# Side-chain changes in a minibinder against the lactose-specific EIIA component

The target is the lactose-specific EIIA component of the bacterial PTS system.

Target sequence: MNTPTIDTEEISFQIITCAGDALSKMHQALACSKEKQFSEAARFMQEANASLNEGHNSHTRLLVAESEGACASYSTLLAHAQDSLMNALLAHTLFQEFIEIYQQLHGAHDESFNVNAS

Starting binder sequence: QSQEEINKEELRGNVRVIEGTIADVDDDPELQQALRDFRAVVRMMTVLGPGDPEAQEAMRRALAGIRRVRREKQ

Predicted starting complex, target first:
């Protein structure tokens, strides 16, 4: 693919990369949560969200190009990129819930635990 | 290895995370059941696709279930 049109495969790889980076960050966040490192877990989830936003922006550029006729062909790679982004968006919601479960689990072991409020 | 296989492995990874969490909360059968319900939804999404409207509604319901169980234990 070259010349005046948007390179669908290049944008598709950008989307896949953003989704994969976000998933990697989410797994790191969950590992931190299992070790009671909740500040680190939150930081990794914020980084994952930033990667998802980049993937969304790349996907938006592709949709605009398609609507303008600059990217006419469906490709198998684009379909997989869209699936990867949707999977990563689902995973972000899921991992956020799991991090909160581990926070509550550790709090359940210490019913008197307070954030230094007493 | 193809992108399709990478996507499938990522979905399998999500199911494995849910299964590990179920094992980690083995003294909370109500939360375990809510997590099993969520696992079923993730499996449905792997078959129907993550953009399927019915799968997304099921996901929202399963998440609400987990949140409800967690709130009742606060």
């Amino acid at each position: 693919m070259n010349t005046p049109t948007i390179d669908t495969e290049e944008i598709s790889f950008q989307i896949i990369t953003c989704a994969g980076d976000a998933l990697s960050k989410m797994h790191q966040a969950l590992a931190c949560s299992k070790e009671k490192q909740f500040s680190e877990a939150a930081r990794f989830m914020q980084e994952a969200n930033a990667s998802l936003n980049e993937g969304h922006n790349s996907h938006t550029r592709l949709l605009v190009a398609e609507s303008e006729g600059a990217c006419a062909s469906y490709s198998t790679l684009l379909a997989h990129a869209q699936d990867s982004l949707m999977n990563a968006l689902l995973a972000h919601t899921l991992f956020q819930e799991f991090i909160e479960i581990y926070q509550q689990l550790h709090g359940a072991h210490d019913e008197s635990f307070n954030v230094n409020a007493s | 290895q193809s992108q399709e296989e990478i996507n499938k492995e990522e979905l399998r990874g999500n199911v494995r995370v849910i299964e590990g969490t179920i094992a980690d909360v083995d003294d909370d059968p109500e939360l375990q059941q809510a997590l099993r319900d969520f696992r079923a939804v993730v499996r449905m999404m792997t078959v129907l696709g993550p953009g399927d409207p019915e799968a997304q509604e099921a996901m929202r319901r399963a998440l609400a279930g987990i949140r409800r169980v967690r709130r009742e234990k606060q």

Every structure and outcome here is a computed prediction, with none measured in an assay.

## Facing the target's Phe98 and Ile101

Problem: Does predicted binding get better or worse when we change the binder's Val17 to Tyr?

Solution: Far worse, most likely. Val17, on helix 1, rests against the target's Leu30, Phe95 and Phe98, and with tyrosine the binder cannot be placed reliably. A large ring tipped with a hydroxyl probably asks for more room than this nonpolar patch offers.

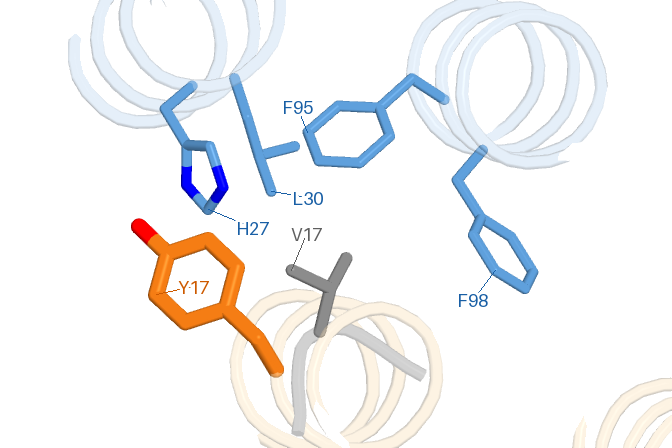
Val17 to Tyr beside the target's His27, Leu30, Phe95 and Phe98, with the old side chain gray, the new one orange and target residues blue. In every panel, a dashed line is a polar contact in that particular model; some don't hold up in repeat predictions, and the text doesn't count them.

Problem: Before we order the binder with Ile18 to Val, should we expect binding to suffer?

Solution: Yes, predicted binding suffers badly. Ile18, also on helix 1, meets the target's Leu94 and Phe98, while the mutant yields no trustworthy complex. Valine is just as branched but a carbon smaller, which suggests that reach matters here.

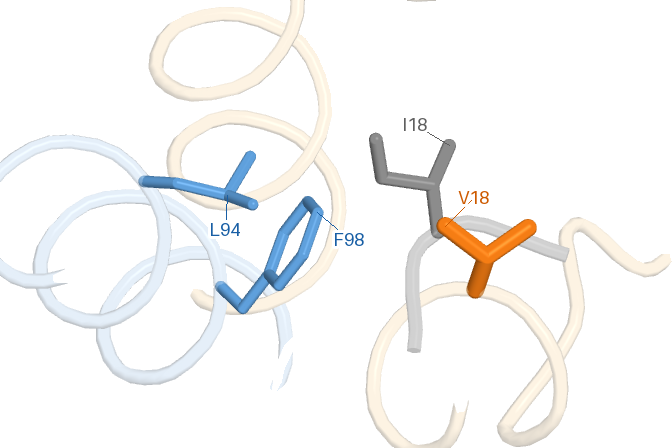
Ile18 to Val, laid onto the earlier pose, with the target's Leu94 and Phe98.

Problem: Could Leu31 to Glu give the binder a tighter modelled hold?

Solution: No, a much looser hold is predicted. Leu31, on helix 2, lies against the target's Ile101. The mutant's placement is uncertain, but a carboxylate would probably give up water there and gain no polar partner in return.

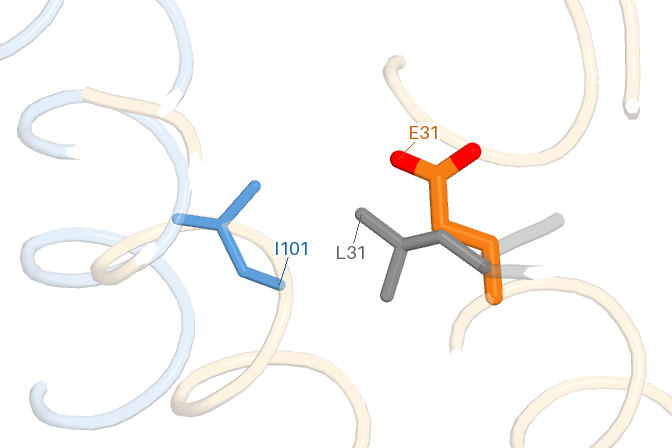
Leu31 to Glu, overlaid on the earlier pose, with the target's Ile101.

Problem: After Arg70 to Leu, is the binder expected to bind more or less avidly?

Solution: Far less avidly, the prediction says. From helix 3, Arg70 forms salt bridges with the target's Glu97 and Glu100, leans on Ile101 and hydrogen-bonds to Gln104. Leucine has neither the charge nor the polar tip, which may be why no dependable bound arrangement emerges.

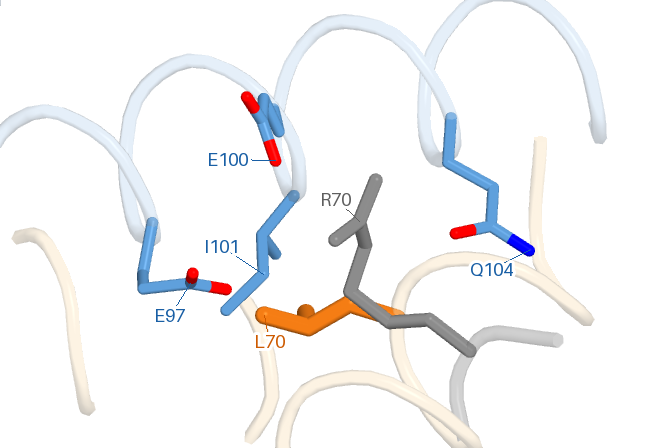
Arg70 to Leu, laid onto the earlier pose, with the target's Glu97, Glu100, Ile101 and Gln104.

## Along the target helix from Asn87 to Ile101

Problem: Determine whether the binder with Leu11 to Val retains, exceeds or falls short of the working design's predicted binding.

Solution: It falls far short. Leu11, on helix 1, sits against the target's Asn87, and the mutant has no clear docking position. Valine is shorter and less comfortable in a helix, and either property could be responsible.

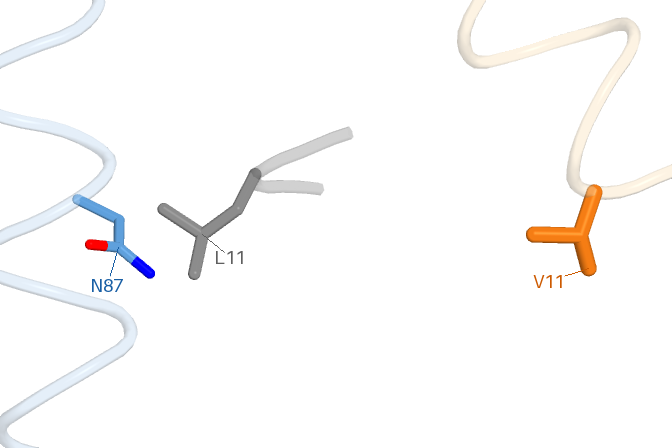
Leu11 to Val, superimposed on the earlier pose, with the target's Asn87.

Problem: Is modelled binding better or worse with the binder's Leu31 to Val?

Solution: Much worse, by the prediction, and again without a reliable complex. Valine is nonpolar like leucine but may not reach the target's Ile101. Taken with the glutamate mutant, this suggests that position 31 needs both length and hydrophobic character.

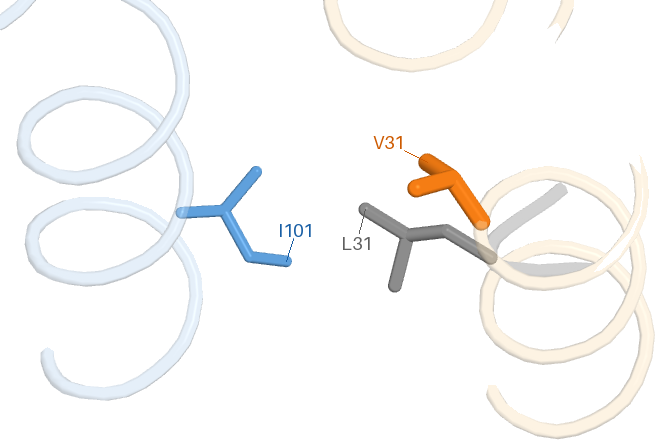
Leu31 to Val, overlaid on the earlier pose, with the target's Ile101.

Problem: Suppose the binder's Met45 to Phe is headed for the order sheet. Does it hurt predicted binding?

Solution: Yes, binding is predicted to suffer. Met45, on helix 2, contacts the target's Leu90, and where the mutant sits is unresolved. A flexible methionine can presumably fit a space that a rigid ring cannot. The starting sequence remains our working design.

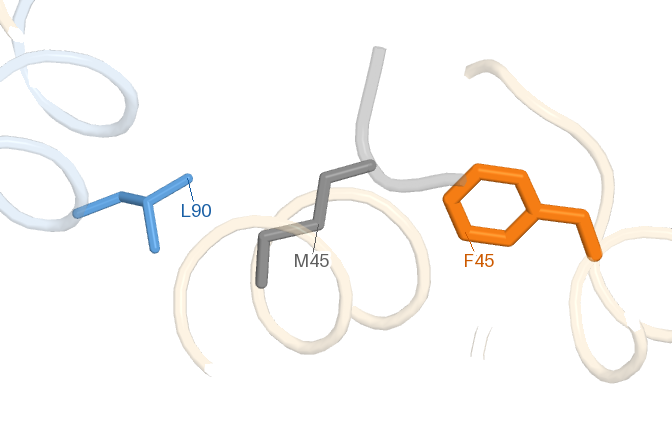
Met45 to Phe, laid onto the earlier pose, with the target's Leu90.

Problem: Could Asn14 to Ile tighten the binder's computed hold on the target?

Solution: Yes, a much tighter hold is predicted. Asn14, on helix 1, only grazes the target's Leu23, Asn87, Ala91 and Phe95. Isoleucine makes similarly light contact with Ala91, Leu94 and Phe95, and the binder's Arg70 loses a backbone hydrogen bond to the target's Gln104. Contacts alone do not explain so large a gain, but removing a polar amide from mostly nonpolar surroundings plausibly helps. Ile14 enters the working design.

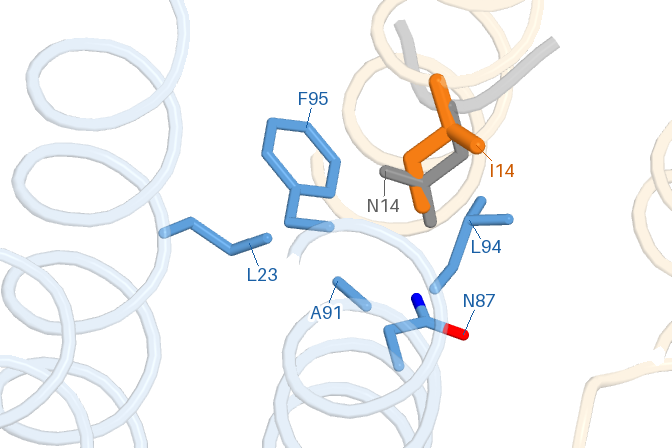
Asn14 to Ile among the target's Leu23, Asn87, Ala91, Leu94 and Phe95.

## Helix 3 and the binder's tail

Problem: With Arg67 to Glu, does the modelled binder bind more or less avidly?

Solution: Apparently neither, as predicted binding looks unchanged. Arg67 forms a salt bridge with the target's Glu97, and glutamate puts a like charge there instead. Meanwhile the binder's Arg70 regains its backbone hydrogen bond to the target's Gln104. That may compensate, or the bridge may simply contribute little. We keep Arg67.

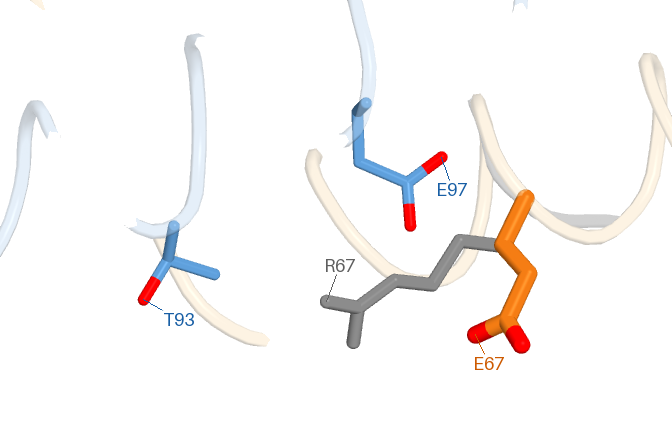
Arg67 to Glu beside the target's Thr93 and Glu97.

Problem: Does the binder with Arg70 to Lys match, exceed or fall short of the working design in predicted binding?

Solution: It exceeds it. Lysine keeps the salt bridges to the target's Glu97 and Glu100 and the contact with Ile101, and trades a hydrogen bond to Gln104 for one to the backbone of Glu97. Elsewhere, the binder's Glu10 gains a hydrogen bond to the target's Ser84. The shorter cation may fit this acidic pair more neatly, and Lys70 is carried forward.

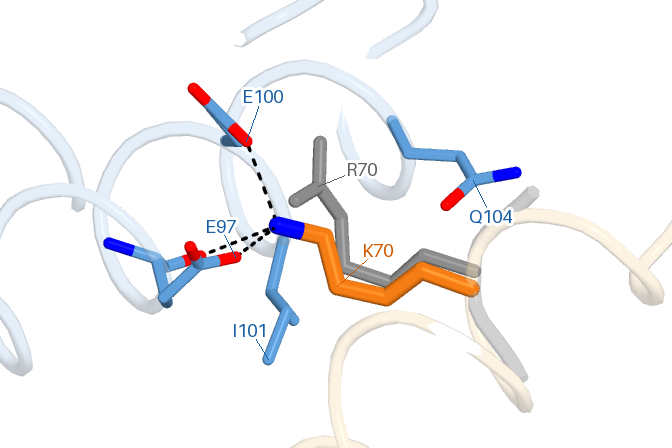
Arg70 to Lys with the target's Glu97, Glu100, Ile101 and Gln104.

Problem: Should we expect better or worse binding from the binder's Gln74 to Leu?

Solution: Most likely neither. In the loop that ends the binder, both side chains merely brush the target's Gln104, probably too lightly for their chemistry to matter. A contact appears between the binder's Thr21 and the target's Phe98, without evident benefit. Gln74 stays.

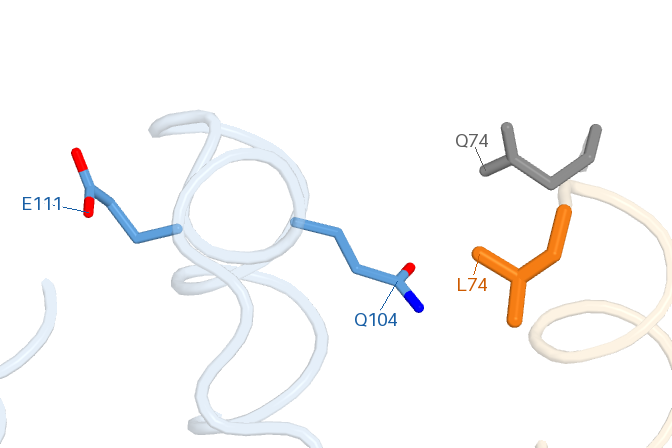
Gln74 to Leu with the target's Gln104 and Glu111.

Problem: Before ordering the binder with Lys70 to Met, ask whether the change harms modelled binding.

Solution: It does, and weaker binding is predicted. Methionine lies against the target's Glu100, Ile101 and Gln104, but the salt bridges and the hydrogen bond to Glu97's backbone are gone. As with leucine earlier, nonpolar bulk seems a poor substitute for positive charge, so we keep Lys70.

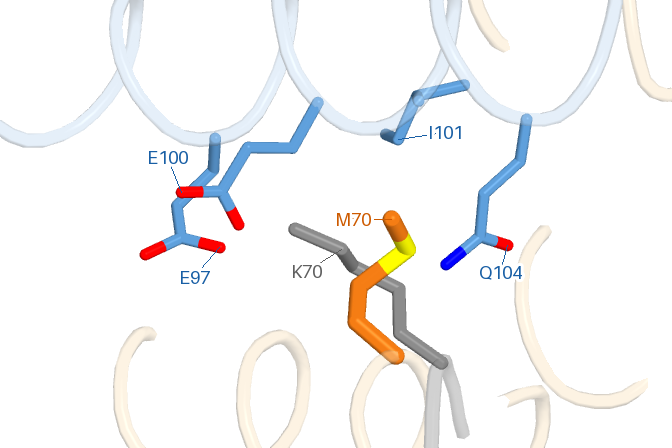
Lys70 to Met with the target's Glu97, Glu100, Ile101 and Gln104.

## The face of helix 2

Problem: Might Met45 to Leu give the binder a firmer predicted grip?

Solution: No, the modelled grip stays similar. Leucine makes only glancing contact with the target's Leu90, where methionine sits closely, and the binder's Asn7 loses a backbone hydrogen bond to the target's Asn87. Given the phenylalanine result, this site appears to accept aliphatic chains more readily than a ring. Met45 remains.

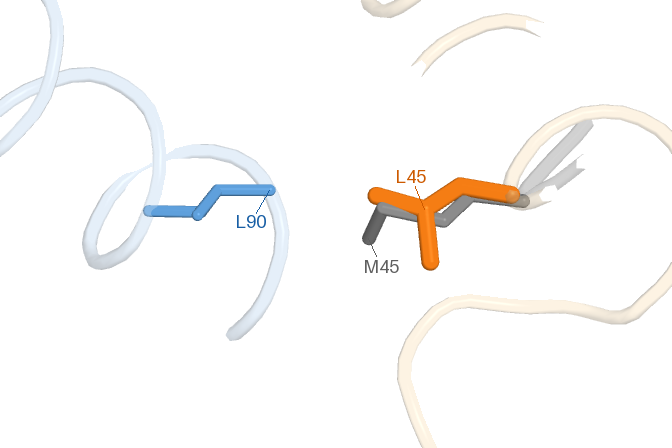
Met45 to Leu beside the target's Leu90.

Problem: Once we change the binder's Leu35 to Glu, is binding expected to be more or less avid?

Solution: Much less avid, according to the prediction. Leu35 presses against the target's Phe98, and the mutant cannot be positioned with any certainty. A negative charge is probably costly beside that aromatic ring, and might also disturb the binder's own helical bundle.

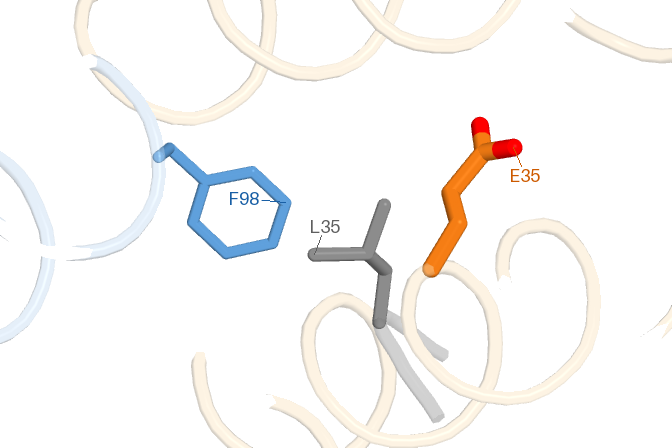
Leu35 to Glu beside the target's Phe98.

## Across helices 1 and 3

Problem: Decide whether the binder's Lys73 to Arg preserves, raises or lowers predicted binding.

Solution: It preserves it. Near the end of helix 3, neither side chain keeps a lasting contact with the target, which fits a neutral result. The binder's Thr21 again picks up the target's Phe98, with no clear advantage, and Lys73 stays.

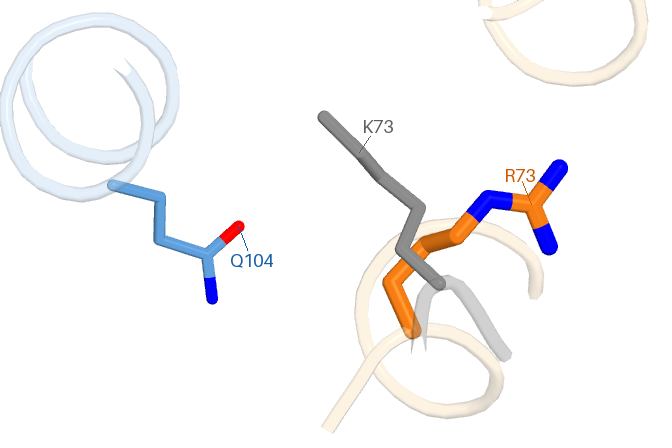
Lys73 to Arg, shown with the target's Gln104.

Problem: Does computed binding improve or worsen with the binder's Ile18 to Leu?

Solution: Probably neither. Leucine meets the target's Leu94 and Phe98 just as isoleucine does. Recall how poorly valine fares here, albeit in the starting sequence: sufficient nonpolar volume seems to matter more than where the chain branches. We keep Ile18.

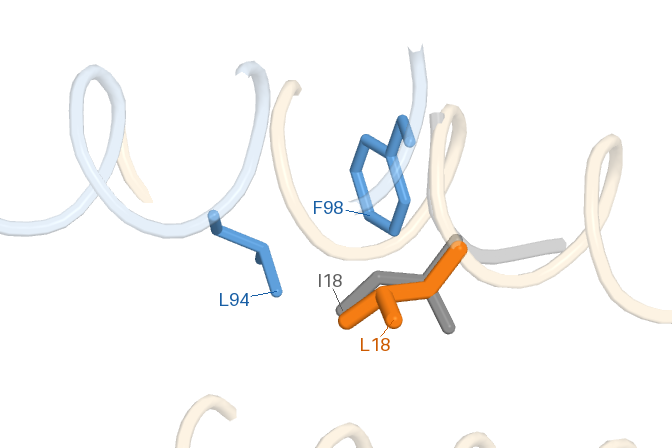
Ile18 to Leu with the target's Leu94 and Phe98.

Problem: If we put the binder's Gln56 to Phe on order, should we expect it to hurt binding?

Solution: Yes, predicted binding weakens. Gln56, on helix 3, scarcely reaches the target's Met86, whereas phenylalanine settles against both Met86 and Leu90. Over on the binder's helix 1, however, Glu10 loses its hydrogen bonds to the target's Ser84 and Asn87, and the binder's Asn7 loses its backbone bond to that same asparagine. The ring may shift the binder enough to cost more than it adds, and we leave it out.

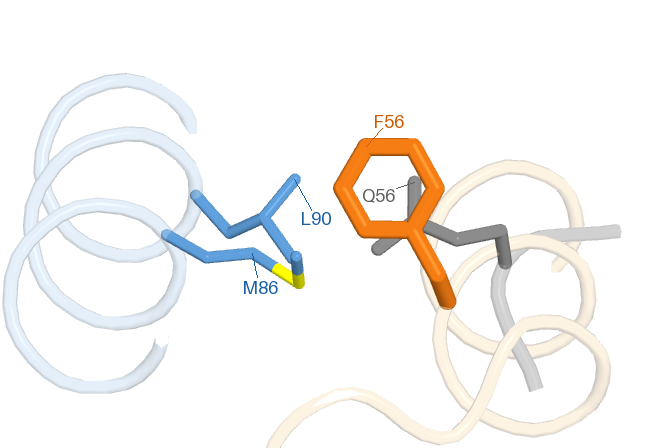
Gln56 to Phe with the target's Met86 and Leu90.

Problem: Could Lys73 to Gln strengthen the binder's modelled hold?

Solution: No, the predicted hold is about the same. Glutamine, like lysine, has no persistent partner on the target. Together with the arginine mutant, this suggests that charge at position 73 matters little, and the working design is unchanged.

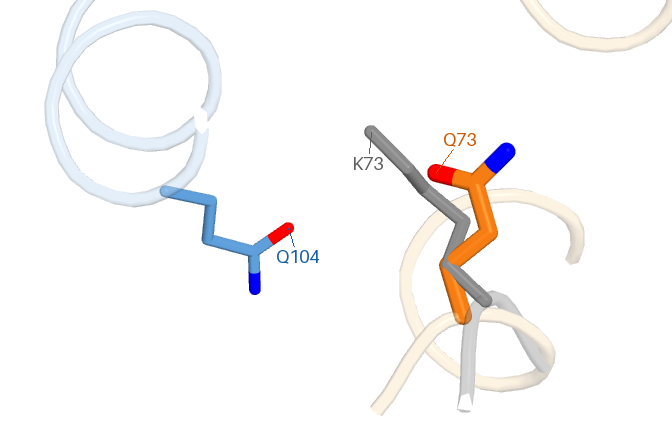
Lys73 to Gln, shown with the target's Gln104.

Problem: After Val17 to Ala, is the binder predicted to bind more or less avidly?

Solution: More avidly, the prediction suggests. Valine touches the target's Leu30, Phe95 and Phe98, while alanine keeps only Phe95, and the binder's Thr21 gains contact with Phe98. That contact also appears in neutral mutants, so it is unlikely to be the whole explanation. A small, helix-favoring residue may let helix 1 seat more comfortably, consistent with tyrosine's poor showing. Ala17 joins the working design.

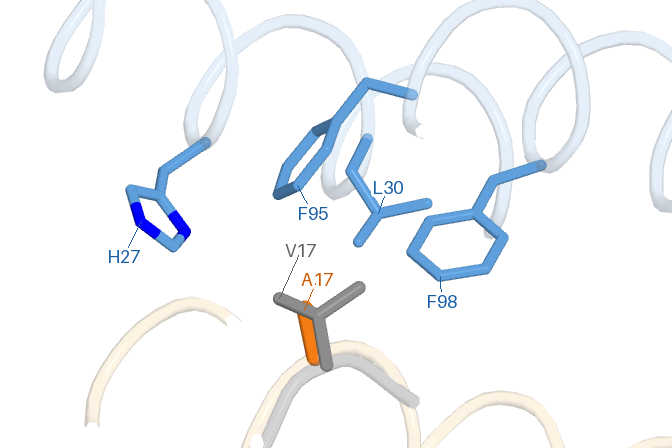
Val17 to Ala beside the target's His27, Leu30, Phe95 and Phe98.

## The whole interface

The best design of the series carries Asn14 to Ile, Val17 to Ala and Arg70 to Lys. Its predicted binding is far better than the starting binder's, and its interface is modelled with confidence.

Final binder sequence: QSQEEINKEELRGIVRAIEGTIADVDDDPELQQALRDFRAVVRMMTVLGPGDPEAQEAMRRALAGIRRVKREKQ

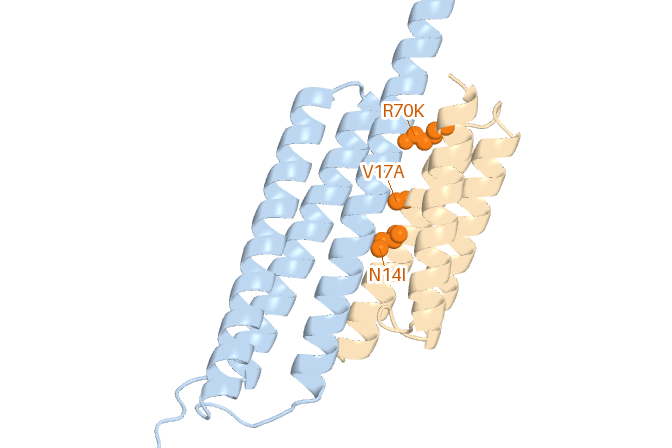
The whole final complex, with the target pale blue, the binder pale orange and the side chains that differ from the start as orange spheres.

So what does this target want from a binder? Along its nonpolar stretch from Ala91 to Ile101, the predictions favor hydrophobic side chains of carefully matched size: isoleucine over asparagine at binder position 14, a small alanine at 17, isoleucine or leucine at 18, and leucine at 31 and 35. They also favor leucine at 11, against the target's Asn87, and methionine or leucine at 45, near its Leu90.

Polar contacts flank that stretch. The predictions favor a positive charge at binder position 70, preferably lysine, facing the target's Glu97 and Glu100. They also appear to favor preserving the hydrogen bonds from the binder's Asn7 and Glu10 around the target's Ser84 and Asn87, although no mutant tests these directly. Binder positions 67, 73 and 74 tolerate the changes tried.

The changes to avoid, on these predictions, are shortening to valine at binder positions 11, 18 or 31, glutamate at 31 or 35, an uncharged hydrophobic residue at 70, and aromatic rings at 17, 45 or 56.